# Reading a Binder Surface on Peptide Deformylase

The target is peptide deformylase from *Cytophaga hutchinsonii*.

Target sequence: MIYPIVAYGDPVLKKVAQDIEKGSLDVVKMSADMFETMENAHGVGLAAPQVALNLRMFVIDTSVFDDEKITPVRKTFINPVIEEEWGDEWPYEEGCLSIPGVRADVYRPANLRIRYFDTDWKEHVEEFDGMTARVIQHEYDHIEGVLFVDHLSSIKKRLLKGKLTNISKGDCDASYRMKFPIKK

Starting binder: MSEFEKLSVEERKRYIEENPSEELREALEFIKKEPGLKLSDSEINRGFSKSTRLFLRFLRSQGVF

Nobody has measured binding here: the structures and the effects described are all computed by a structure prediction model.

## Around the target's Ser153

What does a shorter acid do at the start of the binder's third helix? Glu43 sits there, its backbone hydrogen-bonded to the target's Ser153 and its side chain resting against the same serine. The mutation is aspartate in place of Glu43. The predicted effect is positive, and aspartate is carried forward. The backbone hydrogen bond stays, while the side-chain packing goes. Perhaps the shorter acid keeps its charge and crowds the serine less.

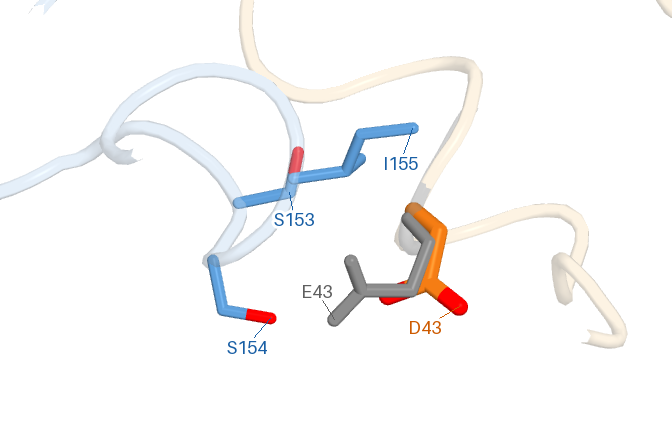
Aspartate in place of Glu43, with the old side chain gray, the new one orange and the target's Ser153, Ser154 and Ile155 blue. In every panel, a dashed line is a polar contact in that particular model; some don't hold up in repeat predictions, and the text doesn't count them.

Does that position need an acid at all? The next mutant puts alanine in place of Asp43, and also alanine in place of Ser49, a loop residue that only grazes the target's Asp105. Asp43 still offers its backbone hydrogen bond to Ser153. The modelled interaction gets much weaker, so the best design so far keeps both residues. The model no longer finds a placement it trusts, which leaves no new contacts to read. Alanine removes the charge at 43, but with two mutations together the cause stays open.

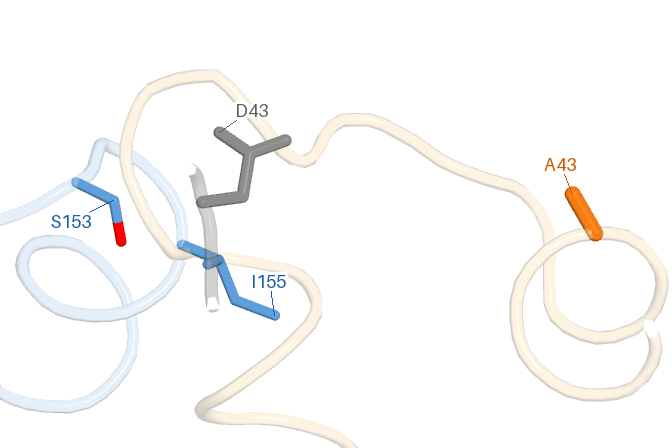
Alanine in place of Asp43, laid onto the earlier design's pose, near the target's Ser153 and Ile155.

Could a large aromatic ring serve there instead? This mutant has tyrosine in place of Asp43 and serine in place of Arg46. Arg46, in the loop after the helix, does a lot: its side chain hydrogen-bonds to the backbone of the target's His151 and packs against Leu152 and Ser153, and its backbone hydrogen-bonds to Ser153. The predicted effect is strongly negative, and neither mutation is kept. Again no dependable pose emerges. Serine is too short to replace arginine's reach, which may matter, but tyrosine could equally be to blame.

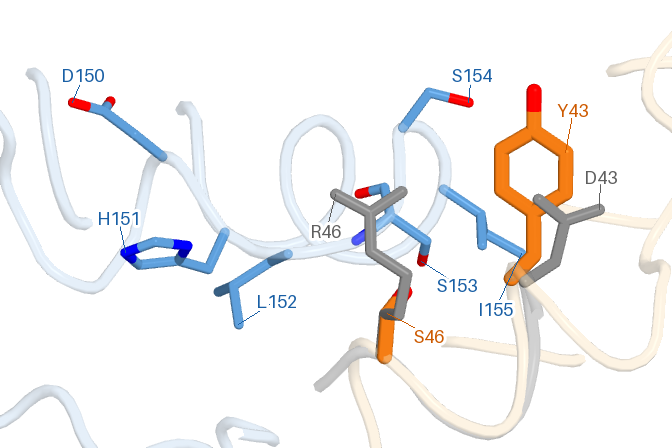
Serine in place of Arg46 and tyrosine in place of Asp43, laid onto the earlier design's pose, with the target's Asp150 to Ile155.

What if Arg46 stays and tyrosine in place of Asp43 is paired with valine in place of Arg53? Arg53, in the fourth helix, forms a salt bridge with the target's Asp105. Here too the modelled interaction weakens greatly, and the best design so far is unchanged. The binder has no reliable position on the target. Valine carries no charge, so it cannot form that salt bridge, a likely part of the loss. Tyr43 has now appeared in two failing pairs, never alone.

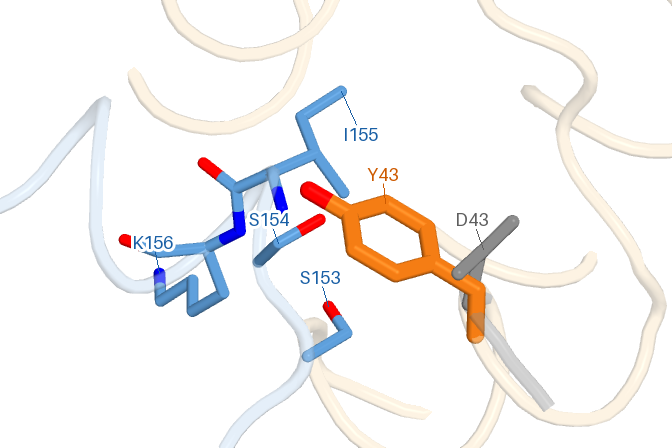
Tyrosine in place of Asp43, laid onto the earlier design's pose, near the target's Ser153, Ser154, Ile155 and Lys156.

How much does the charge on Arg46 matter by itself? Glutamine in place of Arg46 is the only mutation this time, and the arginine's contacts are those just described. The predicted effect is negative, so arginine stays for now. Gln46 keeps the backbone hydrogen bonds to Ser153 and packs on Leu152, but its side chain now hydrogen-bonds to the backbone of the target's Tyr107 instead of His151, and its packing on Ser153 is gone. Arg53 picks up packing on Pro91. The lost contacts may outweigh the new ones.

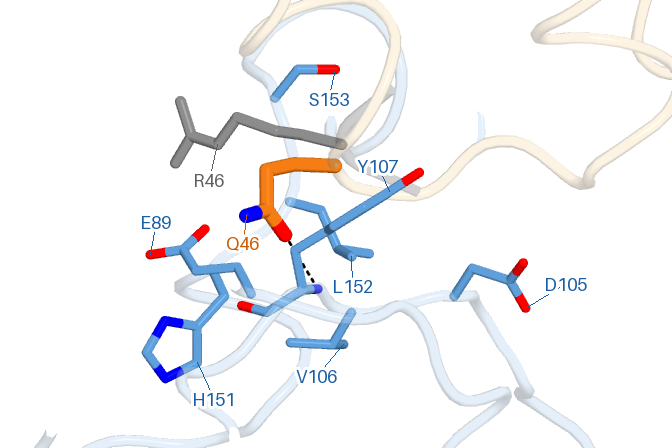
Glutamine in place of Arg46, with the target's Glu89, Asp105, Val106, Tyr107, His151, Leu152 and Ser153.

## The greasy patch and the strand beside it

How particular is the target's Ile155 about the shape of what covers it? Leu39, in a loop, packs on it, and Phe48, in a later loop, covers Ile155, Lys156 and Leu159. The mutant has isoleucine in place of Leu39 and leucine in place of Phe48. The modelled interaction gets far weaker, and both original residues remain. The pose is no longer trustworthy. All the side chains involved are greasy, so greasiness alone seems not to be enough, though the pair cannot show which position matters more.

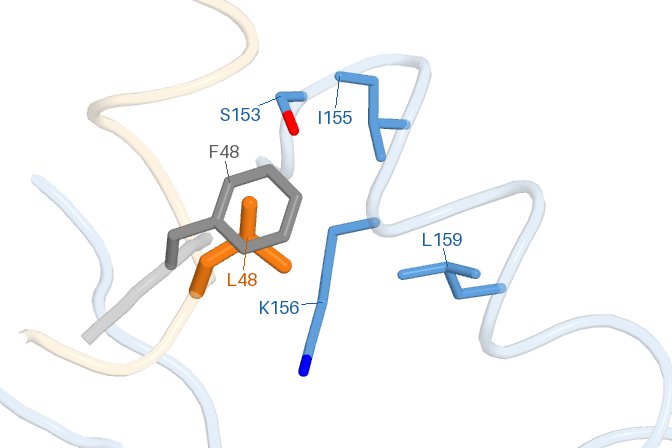
Leucine in place of Phe48, near the target's Ser153, Ile155, Lys156 and Leu159.

Would glutamine at position 46 fare differently in other company? This mutant combines glutamine in place of Arg46 with glutamate in place of Lys50, a fourth-helix residue that scarcely meets the target's Asp105. Together they have a positive predicted effect, and both are carried forward. Gln46 keeps its backbone hydrogen bonds to Ser153 and packs on Leu152 and Ser153. Arg53 gains a hydrogen bond to Tyr107 and packs on it, while Phe30 loses its contact with Leu159. Since glutamine alone did worse, Glu50 appears to matter in this setting, but its own faint contact with Asp105 does not explain how.

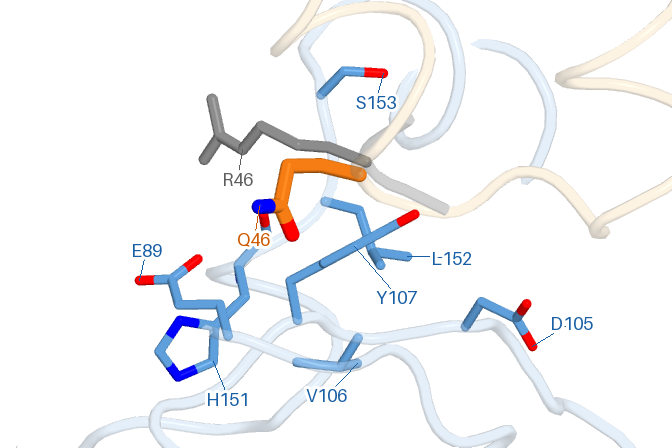
Glutamine in place of Arg46, with the target's Glu89, Asp105, Val106, Tyr107, His151, Leu152 and Ser153.

## Away from the contact surface

Can residues that don't touch the target change the outcome? Pro20, in a loop, and Phe55, in the fourth helix, make no lasting contact with it. The mutant has methionine in place of Pro20 and histidine in place of Phe55. The modelled interaction gets stronger, and both mutations join the best design so far. The new residues make no steady contact either, so the interface cannot explain the gain. An effect on the binder's own fold is possible, but nothing here shows it.

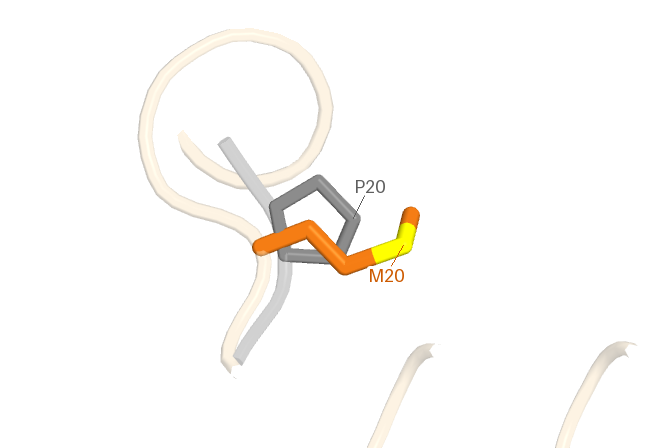
Methionine in place of Pro20, with no target residue close enough to be drawn.

## Back to the loop and its neighbors

If position 48 keeps its aromatic ring, does the earlier result change? Tyrosine goes in place of Phe48, again with isoleucine in place of Leu39. The old contacts are the same: Phe48 on Ile155, Lys156 and Leu159, Leu39 on Ile155. Once more the predicted effect is heavily negative, and neither mutation is kept. No credible pose comes back. Keeping a ring at 48 is evidently not enough in this pair, and Ile39, common to both attempts, remains a suspect.

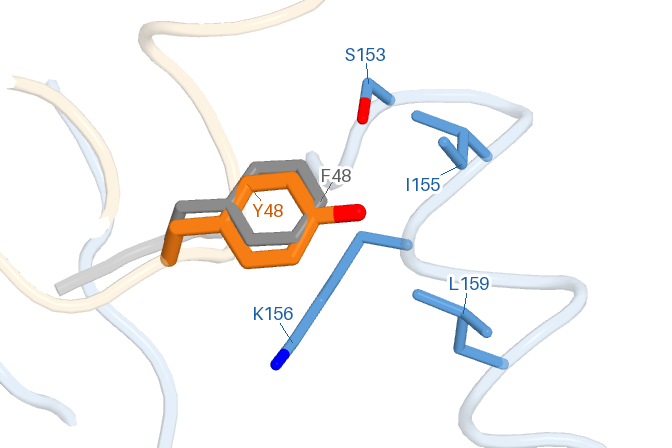
Tyrosine in place of Phe48, laid onto the earlier design's pose, near the target's Ser153, Ile155, Lys156 and Leu159.

What does a bigger greasy residue do in the second helix? The mutant has leucine in place of Ala27, which lightly brushes Ile155 and Leu159, and lysine in place of Gln46, which now packs on Tyr107, Leu152 and Ser153 besides its backbone hydrogen bonds to Ser153. The modelled interaction becomes much weaker, so alanine and glutamine stay. Leu27 does pack on Leu159, and Lys46 keeps all but the Tyr107 contact. Yet Ile31 loses Ile155, and Arg53 loses its hydrogen bond and packing with Tyr107. The larger leucine may push its neighbors out of place.

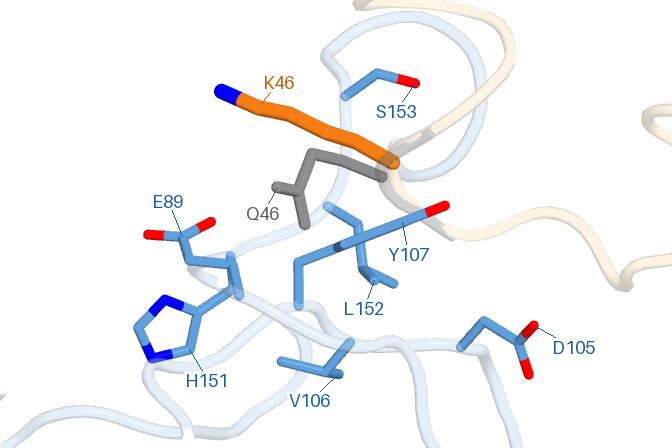
Lysine in place of Gln46, with the target's Glu89, Asp105, Val106, Tyr107, His151, Leu152 and Ser153.

And tyrosine at 48 without the change at 39? It is paired now with leucine in place of Asn45, a third-helix residue that packs on the target's Tyr107. Phe48 holds its usual three contacts. The predicted effect is negative by a wide margin, and the best design so far stands. The model cannot place the binder with confidence. Tyrosine's extra polar group may suit this greasy contact poorly, but Leu45 could also be responsible.

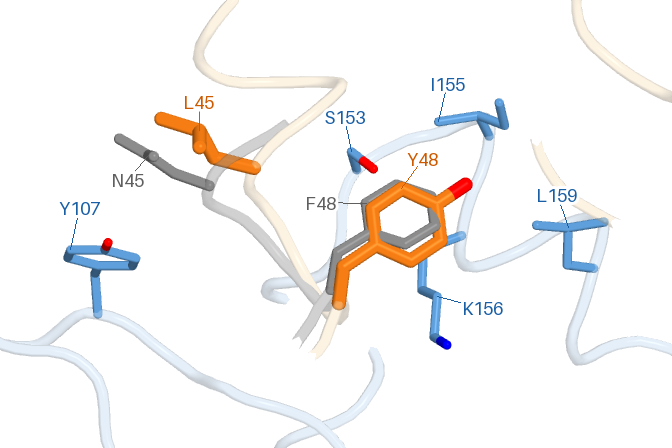
Tyrosine in place of Phe48 and leucine in place of Asn45, laid onto the earlier design's pose, with the target's Tyr107, Ser153, Ile155, Lys156 and Leu159.

Is lysine at 46 a problem in itself? This mutant repeats lysine in place of Gln46, now with glutamate in place of Ser42, a third-helix residue that just reaches Ser153. Gln46 has the contacts already described. The predicted effect is close to neutral, and neither mutation is carried forward. Lys46 again gives up Tyr107 and keeps the rest, while Glu42 still only grazes Ser153. This hints that Leu27 did most of the earlier damage, unless Glu42 is compensating here.

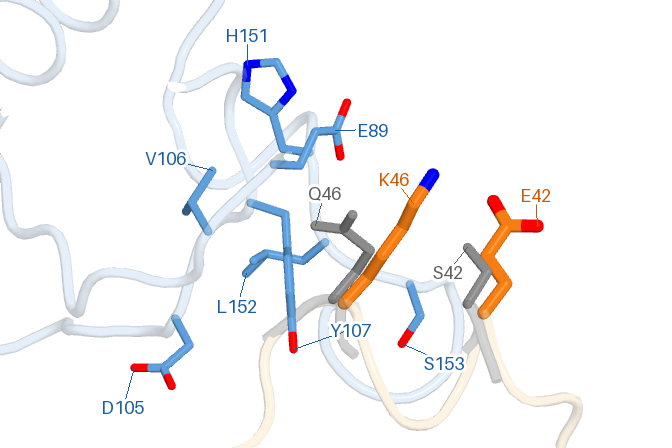
Lysine in place of Gln46 and glutamate in place of Ser42, with the target's Glu89, Asp105, Val106, Tyr107, His151, Leu152 and Ser153.

Can position 46 turn greasy while a charge is lost elsewhere? The mutant has isoleucine in place of Gln46 and serine in place of Glu23, whose salt bridge with the target's Lys156 anchors the second helix. The modelled interaction weakens severely, and both old residues stay. No pose can be relied on. Serine has no charge to offer Lys156, a plausible cause, though Ile46 may contribute.

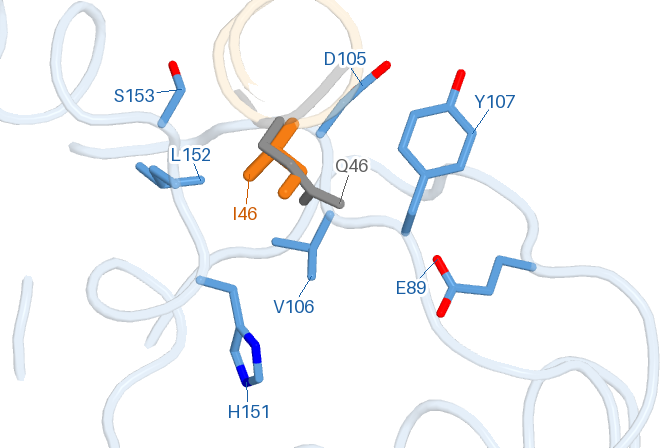
Isoleucine in place of Gln46, laid onto the earlier design's pose, with the target's Glu89, Asp105, Val106, Tyr107, His151, Leu152 and Ser153.

## The second helix over Ile155

What does Ile31 contribute on its own? It packs on the target's Ile155, and the single mutation is threonine in its place. The predicted effect is negative, and isoleucine stays. Thr31 makes no steady contact with the target. Threonine is smaller and more polar, so it probably covers a greasy neighbor less well.

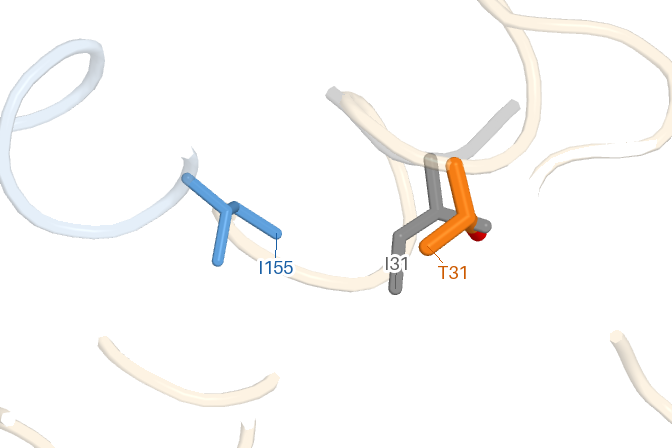
Threonine in place of Ile31, near the target's Ile155.

Must the neighboring Phe30 be aromatic? It packs on Ile155, Arg158 and Leu159. The mutant has leucine in its place, together with glutamate in place of Ser42, which still barely reaches Ser153. The modelled interaction gets stronger, and both mutations are carried forward. Leu30 touches the same three target residues, and Glu42 gains nothing clear. A flexible greasy side chain seems to serve as well as a ring here, but the gain belongs to the pair.

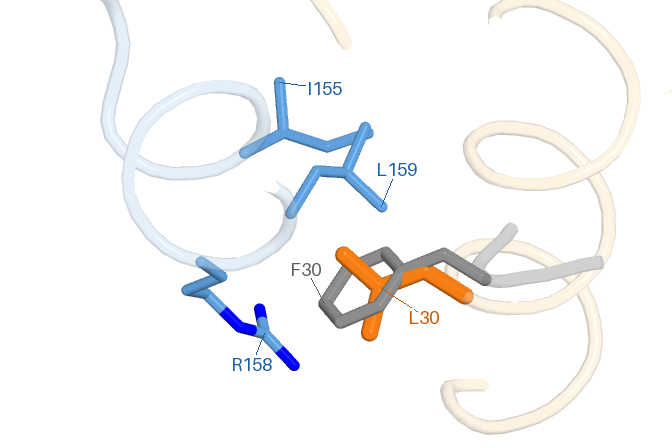
Leucine in place of Phe30, near the target's Ile155, Arg158 and Leu159.

## What this surface asks for

That last mutant is the best design overall, and its predicted interaction is far stronger than the starting binder's.

Final binder: MSEFEKLSVEERKRYIEENMSEELREALELIKKEPGLKLSDEDINQGFSESTRLHLRFLRSQGVF

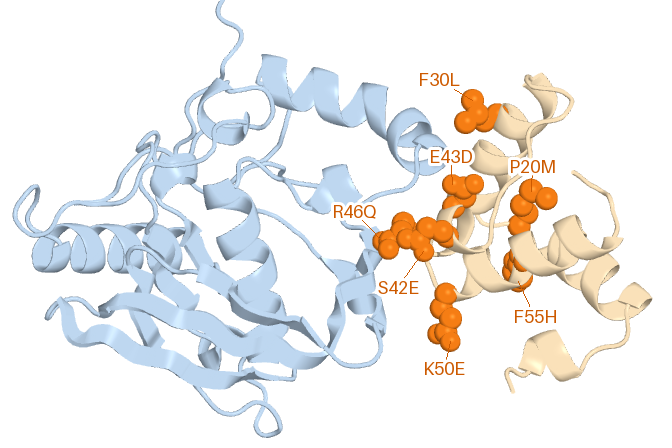
The whole final complex, target pale blue and binder pale orange, with the side chains that differ from the start as orange spheres.

What, then, do the predictions favor? Over the target's Ile155 and Leu159, they favor greasy side chains: Leu30, Ile31, Leu39 and Phe48. Only the threonine at 31 was tested alone. Phe48 looks hard to replace, since leucine and tyrosine both fail there, though always with a second mutation.

Opposite charges suit the edges. Glu23 meets Lys156, Glu34 meets Arg158 and Arg53 meets Asp105. Losing the charge at 23 or 53 goes with a large predicted loss, each time in a pair; Glu34 was never changed.

Near Ser153, the binder's backbone does much of the work, at Asp43 and at position 46, while Gly47 offers its backbone to Asp105. A short acid is favored at 43; alanine and tyrosine appear only in failing pairs. At 46, glutamine does well alongside Glu50 but not when swapped in alone for arginine, and lysine can be tolerated. Asn45 rests on Tyr107, and leucine there is doubtful.

Avoid extra bulk at Ala27, the likelier culprit in its pair, and polar replacements on the greasy patch. Remember, too, that residues away from the interface can shift the prediction for reasons the contacts don't reveal.